Mutating a nanobody against a bacterial mitomycin resistance protein

The target, a mitomycin resistance protein from bacteria, has this sequence: MAASIEISSLKRAGNLQDLISVGPATLRDFELLGIRSVAQLAKSNPSKMYRRLCELTGETQDICCLDVFQAAVAQARSPRLAPEKSVWWYWSRKRKARRGKA

The starting binder is a nanobody of 120 residues: DVQLVESGGGLVQAGGSLRLSCAASGFTFDVVTDYWGRQAPGKGREWVSGIVVDTGRTAYASSVKGRFTISRDNAKNTLYLQMNNLKPEDTALYYCAKSVLDGDDWTDYWGQGTQVTVSS

In silico complex, binder last:
């Protein structure tokens, strides 16, 4: 179910917990990754974050974690992000559409 | 010139305890996470426990939760791992690591490790 996103909400997202699509599990992932601020997240690469999390835990994480990281990084980089790009399922569909082959 | 030196390993009977130390020197850059890892003979490296430098929040692998405690002494730049109720399956080379996040890259700095051997 798509979340409703307001531009003013995005303008006031100064903490990681305020990002759309970011719940308690993702906040724990950020802690393990050493990502503590929106500014750090803005400098991060979602694919590298996903691979690092898999390395740290010794297991392959649910690929939806990558989609959440995409949504989170996009929000961190753009105070005027299109609302649809703040939801992780937008990135899930984009990943599936881009992926015809590896 | 960065250096991590582990100590406190040894031979201990099952049920016993050991306290590992990791002395760090030469770090002039921001470390985001300290952690302990281990490698048993013939196995890959396994993450054991970590502590977030900024907040002190700790995390543990399920195999050691409730038995191991990670801590730091910031004044001495030293990381500790208190290991209680040791089991033969805890036998491994234990190493400390410091992770640096620079932009979008993680760099890990490792010690050489200290051997822990738990006899039945």
């Amino acid at each position: 179910m798509a979340a409703s996103i307001e531009i003013s909400s995005l303008k006031r997202a100064g903490n990681l917990q305020d990002l759309i699509s970011v719940g308690p599990a993702t906040l724990r992932d950020f802690e393990l990754l050493g990502i503590r601020s929106v500014a750090q997240l803005a400098k991060s690469n979602p694919s590298k974050m996903y691979r690092r999390l898999c390395e740290l835990t010794g297991e392959t994480q649910d690929i939806c974690c990558l989609d959440v990281f995409q949504a989170a990084v996009a929000q961190a980089r753009s105070p005027r992000l299109a609302p649809e790009k703040s939801v992780w399922w937008y990135w899930s569909r984009k990943r599936k559409a881009r992926r015809g082959k590896a | 010139d960065v250096q991590l030196v582990e100590s406190g390993g040894g031979l201990v009977q099952a049920g016993g305890s050991l306290r590992l130390s990791c002395a760090a020197s030469g770090f002039t850059f921001d470390v985001v996470t300290d952690y302990w890892g281990r490698q048993a003979p013939g196995k890959g490296r396994e993450w054991v426990s970590g502590i977030v430098v900024d907040t002190g929040r700790t995390a543990y692998a399920s195999s050691v939760k409730g038995r191991f405690t990670i801590s730091r002494d910031n004044a001495k730049n030293t990381l500790y791992l208190q290991m209680n109720n040791l089991k033969p399956e805890d036998t491994a080379l234990y190493y400390c690591a410091k992770s640096v996040l620079d932009g979008d890259d993680w760099t890990d700095y490792w010690g050489q490790g200290t051997q822990v051997t738990v006899s039945s």

The site is mostly helical. The target offers hydrophobic side chains at L32, L33, I35, M49 and L56, a loop glycine at G34, and charged residues including R28, E31, R36, K48, R52 and E55. Numbering runs sequentially along each chain, without an antibody scheme.

Every structure here is modeled, and every binding outcome is a prediction drawn from those models, not a measurement. Each variant is made from the best design so far, called the reference, and compared with it. Mutations are always in the binder.

What does D108→N do? In the starting design, D108 in CDR3 forms a salt bridge with target R52. Computed binding goes down sharply, and the variant cannot be placed reliably on the target. Asparagine is about the size of aspartate but neutral, which suggests that the charge matters here.

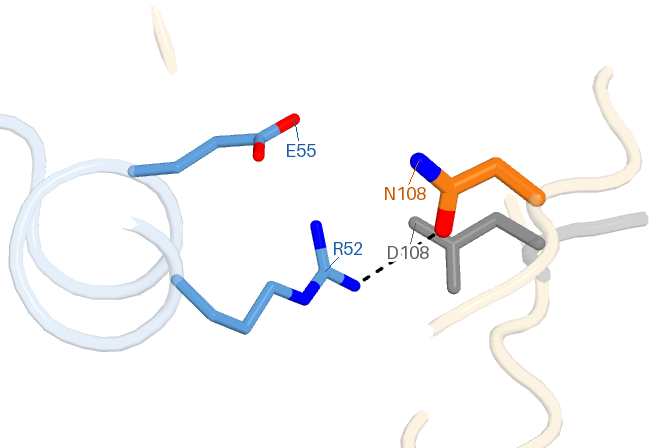
D108→N beside target R52 and E55, with the old side chain in gray, the new one in orange and target residues in blue. In every panel, a dashed line is a polar contact in that particular model; some don't hold up in repeat predictions, and the text doesn't count them.

How does Y35→W + S99→R + G103→Y fare? Y35 in CDR1 grazes target R52, while in CDR3, S99 hydrogen-bonds to that arginine and G103 brushes target K43 and S44. The variant scores far below the reference, with no dependable binding geometry. An arginine at 99 might repel target R52, but all three mutations add bulk and any could be responsible.

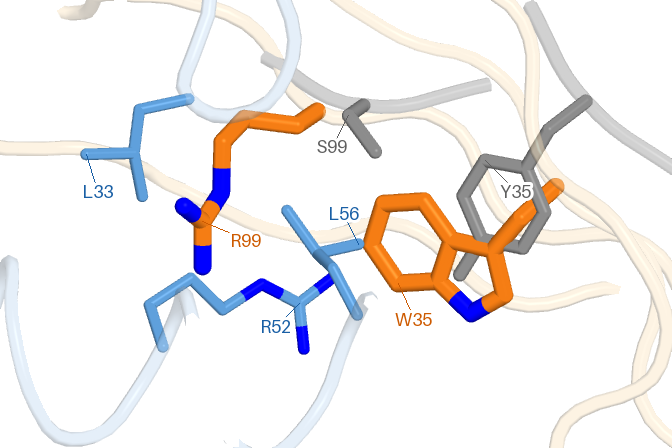
S99→R and Y35→W with target L33, R52 and L56.

What about T55→Q + D108→R? T55 in CDR2 has no consistent target contact, and D108 pairs with target R52. Predicted binding is greatly reduced, and the arrangement of the complex is uncertain. The charge reversal is the natural suspect, although this pair cannot separate the two effects.

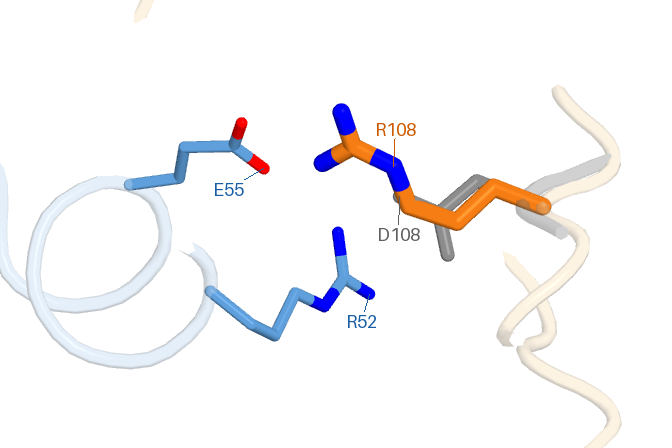
D108→R overlaid on the reference pose, with target R52 and E55.

What happens with V32→L? V32 in CDR1 rests against target G34. The mutation is predicted to diminish binding severely, and no convincing placement emerges. Because glycine lets a neighbor approach the backbone closely, there may be little room for the longer leucine.

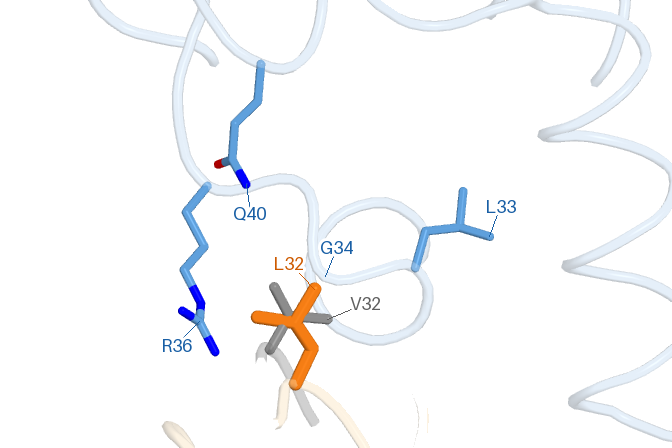
V32→L with target L33, G34, R36 and Q40.

Where does T55→Y + D104→Y + D105→E land? T55 has no regular partner. In CDR3, D104 and D105 both form salt bridges with target K48, and D104 also lies against target S44 and N45. This variant comes out far behind in the prediction and has no well-defined position on the target. Disturbed pairing with target K48 is one possible cause, and the bulk of the tyrosines is another.

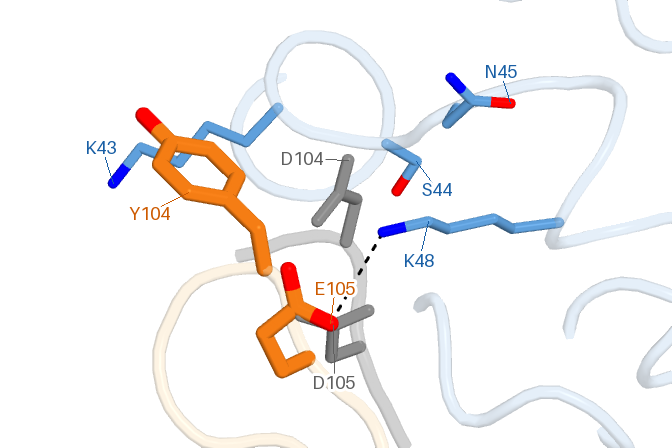
D104→Y and D105→E with target K43, S44, N45 and K48.

What does D108→R do alone? It replaces the acidic partner of target R52 while T55 stays in place. Computed binding falls steeply, with no trustworthy model of the complex. The reversal is thus harmful enough by itself, probably because it sets two positive charges face to face.

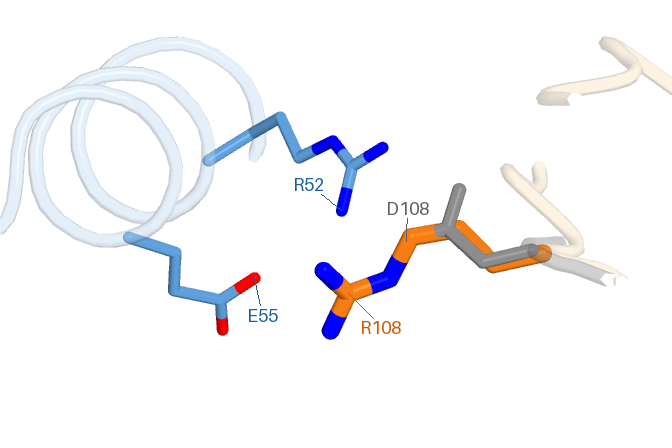
D108→R laid onto the reference pose, near target R52 and E55.

How about R57→S + D104→L? R57 in CDR2 lies against target E31 and forms a salt bridge with it, as D104 does with target K48. The pair scores far below the reference and leaves the binding mode unresolved. Removing charge pairs from two loops at once may explain this, but neither mutation can be singled out.

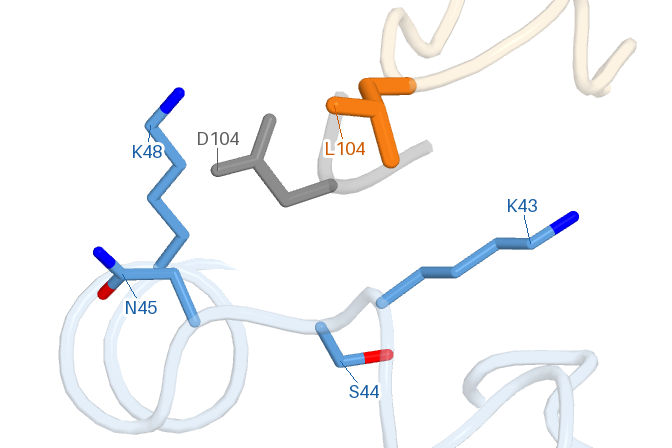
D104→L overlaid on the reference pose, with target K43, S44, N45 and K48.

And D108→L? Here a hydrophobic side chain replaces the aspartate that pairs with target R52. Predicted binding is much reduced, and the new contacts cannot be read with confidence. Asparagine, arginine and leucine all fare poorly here, so the likeliest common cause is the missing negative charge.

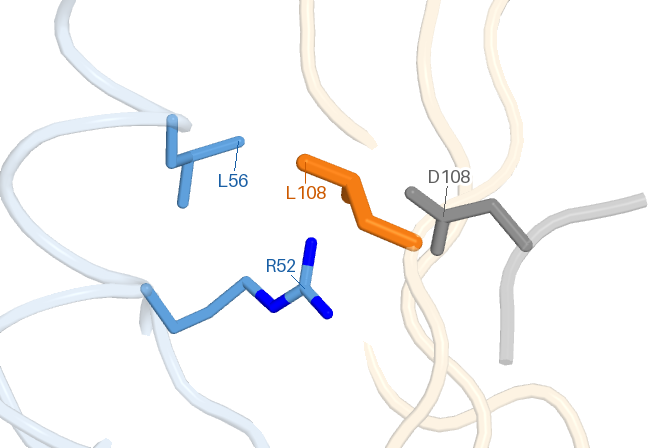
D108→L with target R52 and L56.

What comes of T33→M? T33 in CDR1 only skims target E31, L32 and G34. Predicted binding is improved, and this variant becomes the reference. M33 settles against target L32 and L56, suggesting that its long, flexible side chain reaches hydrophobic surface that threonine cannot cover.

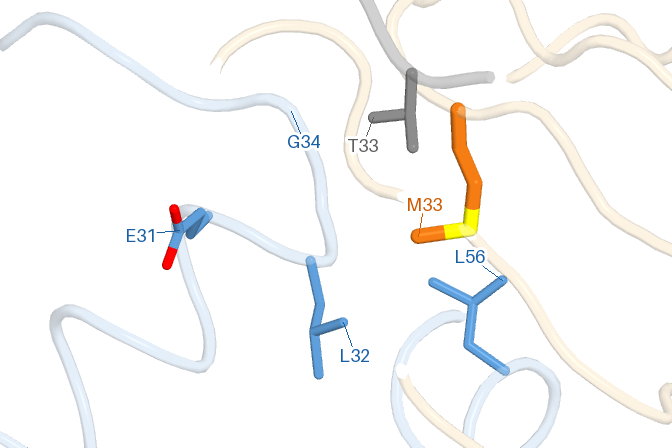
T33→M with target E31, L32, G34 and L56.

How does M33→I compare? It exchanges the methionine touching target L32 and L56 for another hydrophobic residue. The variant comes out far behind in the prediction, without a reliable placement. Hydrophobicity alone seems insufficient: isoleucine, like threonine, is shorter than methionine and branches next to the backbone.

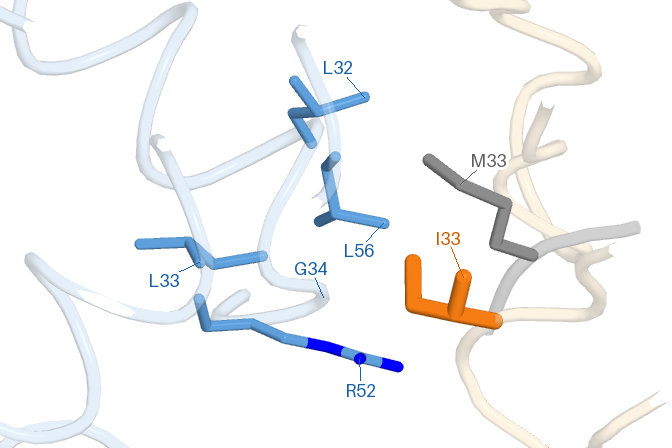
M33→I with target L32, L33, G34, R52 and L56.

What is the effect of R57→K? In the reference, R57 touches target R28 and E31 and forms a salt bridge with the latter. Computed binding goes down. K57 keeps the salt bridge but loses the contact with target R28, while binder Y35 gains one with target L56. Arginine's broader, longer side chain may supply a fit that charge alone does not.

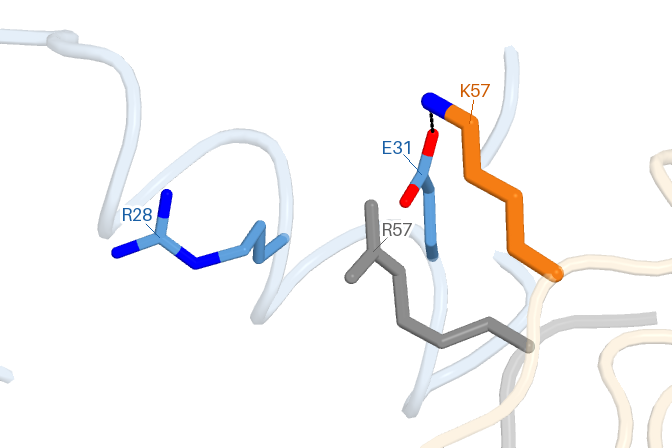
R57→K with target R28 and E31.

What follows from V32→S + M33→K? V32 sits against target G34, and M33 against target L32 and L56. The combination is predicted to diminish binding greatly, and its orientation on the target is unclear. Both mutations put polar groups into nonpolar contacts, which is plausibly costly, though their shares are unknown.

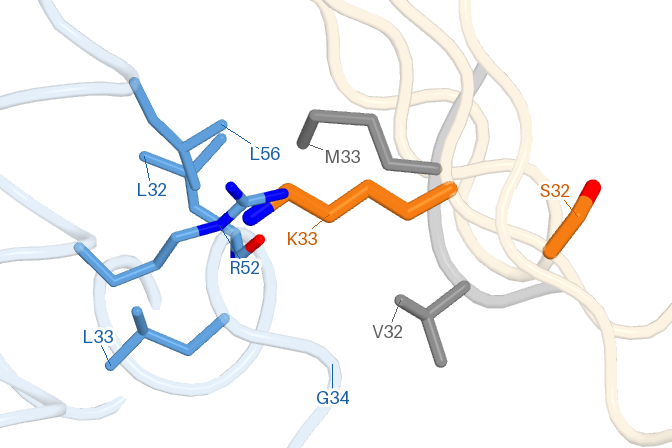
V32→S and M33→K overlaid on the reference pose, with target L32, L33, G34, R52 and L56.

How does F29→S + D34→M + D104→G turn out? F29 and D34 in CDR1 make no lasting target contact, while D104 touches target S44 and N45 and pairs with target K48. The variant scores above the reference, and all three mutations carry forward. S29 and M34 stay off the interface, G104 just brushes target K43, S44 and K48, and binder R57 gains a hydrogen bond to the backbone of target R28. The salt bridge from D104 appears dispensable in this setting. The loops may sit more favorably, but no single mutation can take the credit.

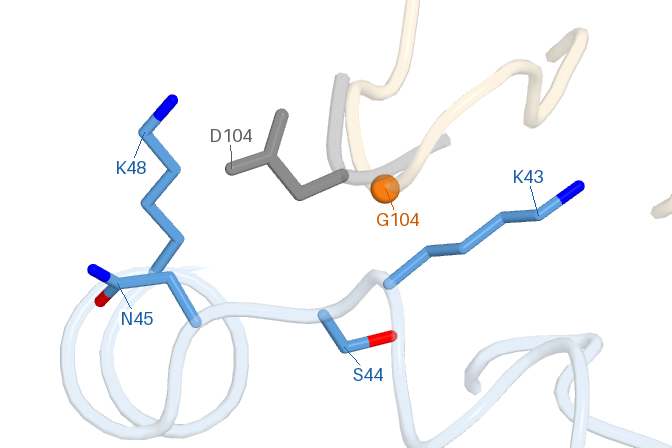
D104→G with target K43, S44, N45 and K48.

What does V32→F + L101→F bring? V32 contacts target G34, and L101 in CDR3 lightly touches target L33, G34 and I35. Predicted binding is sharply reduced. Yet F32 lies against target L33 and G34, and F101 against target I35, so the contacts do not explain the loss.

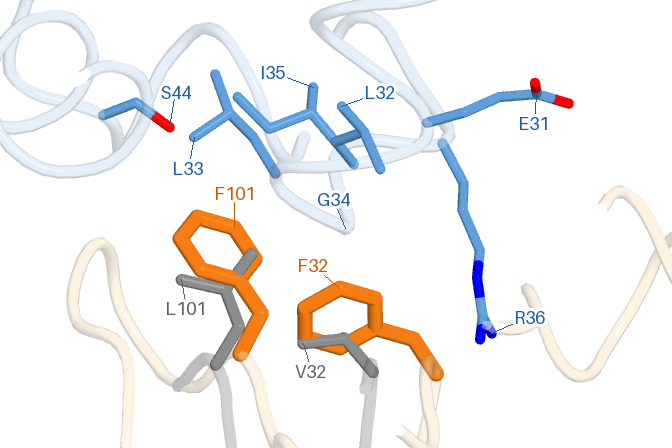
V32→F and L101→F with target residues E31 through R36, and S44.

What about D30→S + Y35→V? Neither CDR1 residue has a stable target contact in the current reference. Computed binding goes up, making this the new reference. Neither replacement engages the target, and binder V52 loses its contact with target E31, so the contacts leave the gain unexplained.

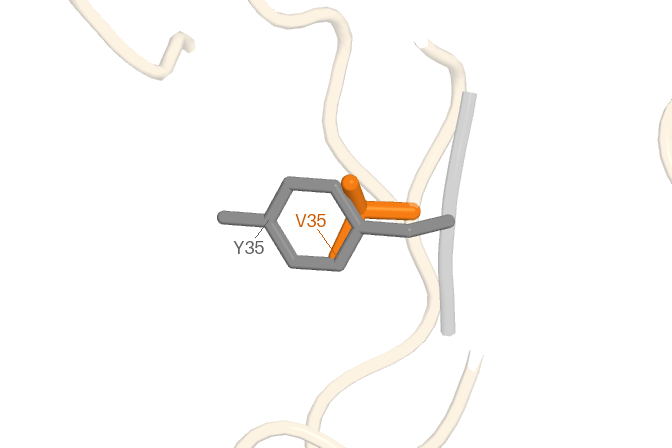
Y35→V, with no target residue near enough to draw.

How does T55→A + G104→D + D108→N fare? T55 now touches and hydrogen-bonds to target E31, and G104 grazes target K43, S44 and K48. D108 pairs with target R52 but also sits near the like charge of target E55. The variant scores far below the reference, with no credible bound arrangement. Given the result for D108→N alone, the lost salt bridge probably contributes, and losing the T55 hydrogen bond may add to it.

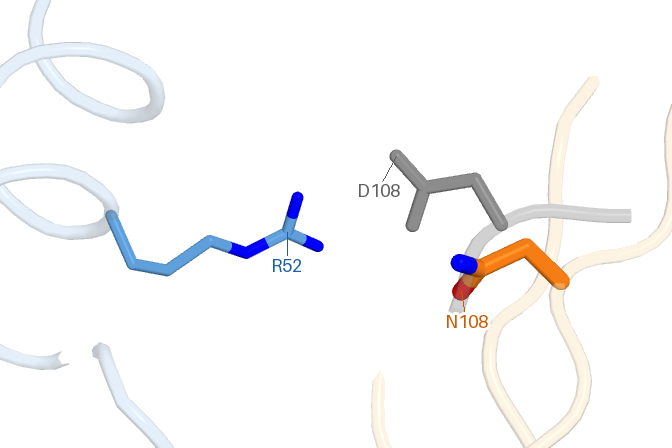
D108→N overlaid on the reference pose, with target R52.

The best design overall carries F29→S + D30→S + T33→M + D34→M + Y35→V + D104→G. It comes out far ahead of the start in the prediction, although confidence in its modeled interface is moderate. Its sequence is: DVQLVESGGGLVQAGGSLRLSCAASGFTSSVVMMVWGRQAPGKGREWVSGIVVDTGRTAYASSVKGRFTISRDNAKNTLYLQMNNLKPEDTALYYCAKSVLDGGDWTDYWGQGTQVTVSS

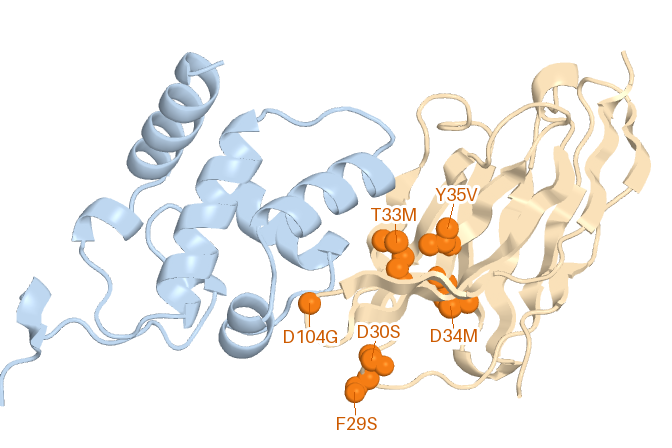
The whole final complex, with the target in pale blue, the binder in pale orange and side chains that differ from the start as orange spheres.

The predictions favor a binder that covers this target's hydrophobic patch and pairs with the charges around it. Methionine at binder position 33 reaches target L32 and L56, and is the only gain traced to a single mutation. A compact valine at 32 suits target G34. Binder W106 lies against target L33, I35, K48, M49 and R52 and hydrogen-bonds to the backbone of target L33, while binder W47 and V52 cover target L56 and L32, respectively. Those three binder residues are never varied, so their value is inferred from the model alone.

Among polar contacts, the clearest preference is for aspartate at binder position 108, opposite target R52. Arginine is favored over lysine at 57, opposite target E31. In the final model, binder D105 and D54 form salt bridges with target K48 and R36, and binder S99 and T55 hydrogen-bond to target R52 and E31, respectively. Binder position 104 can be glycine, at least alongside the mutations that accompany it.

The predictions argue against neutralizing or reversing the charge at binder position 108, placing isoleucine at 33, enlarging the side chain at 32, or making 32 and 33 polar together.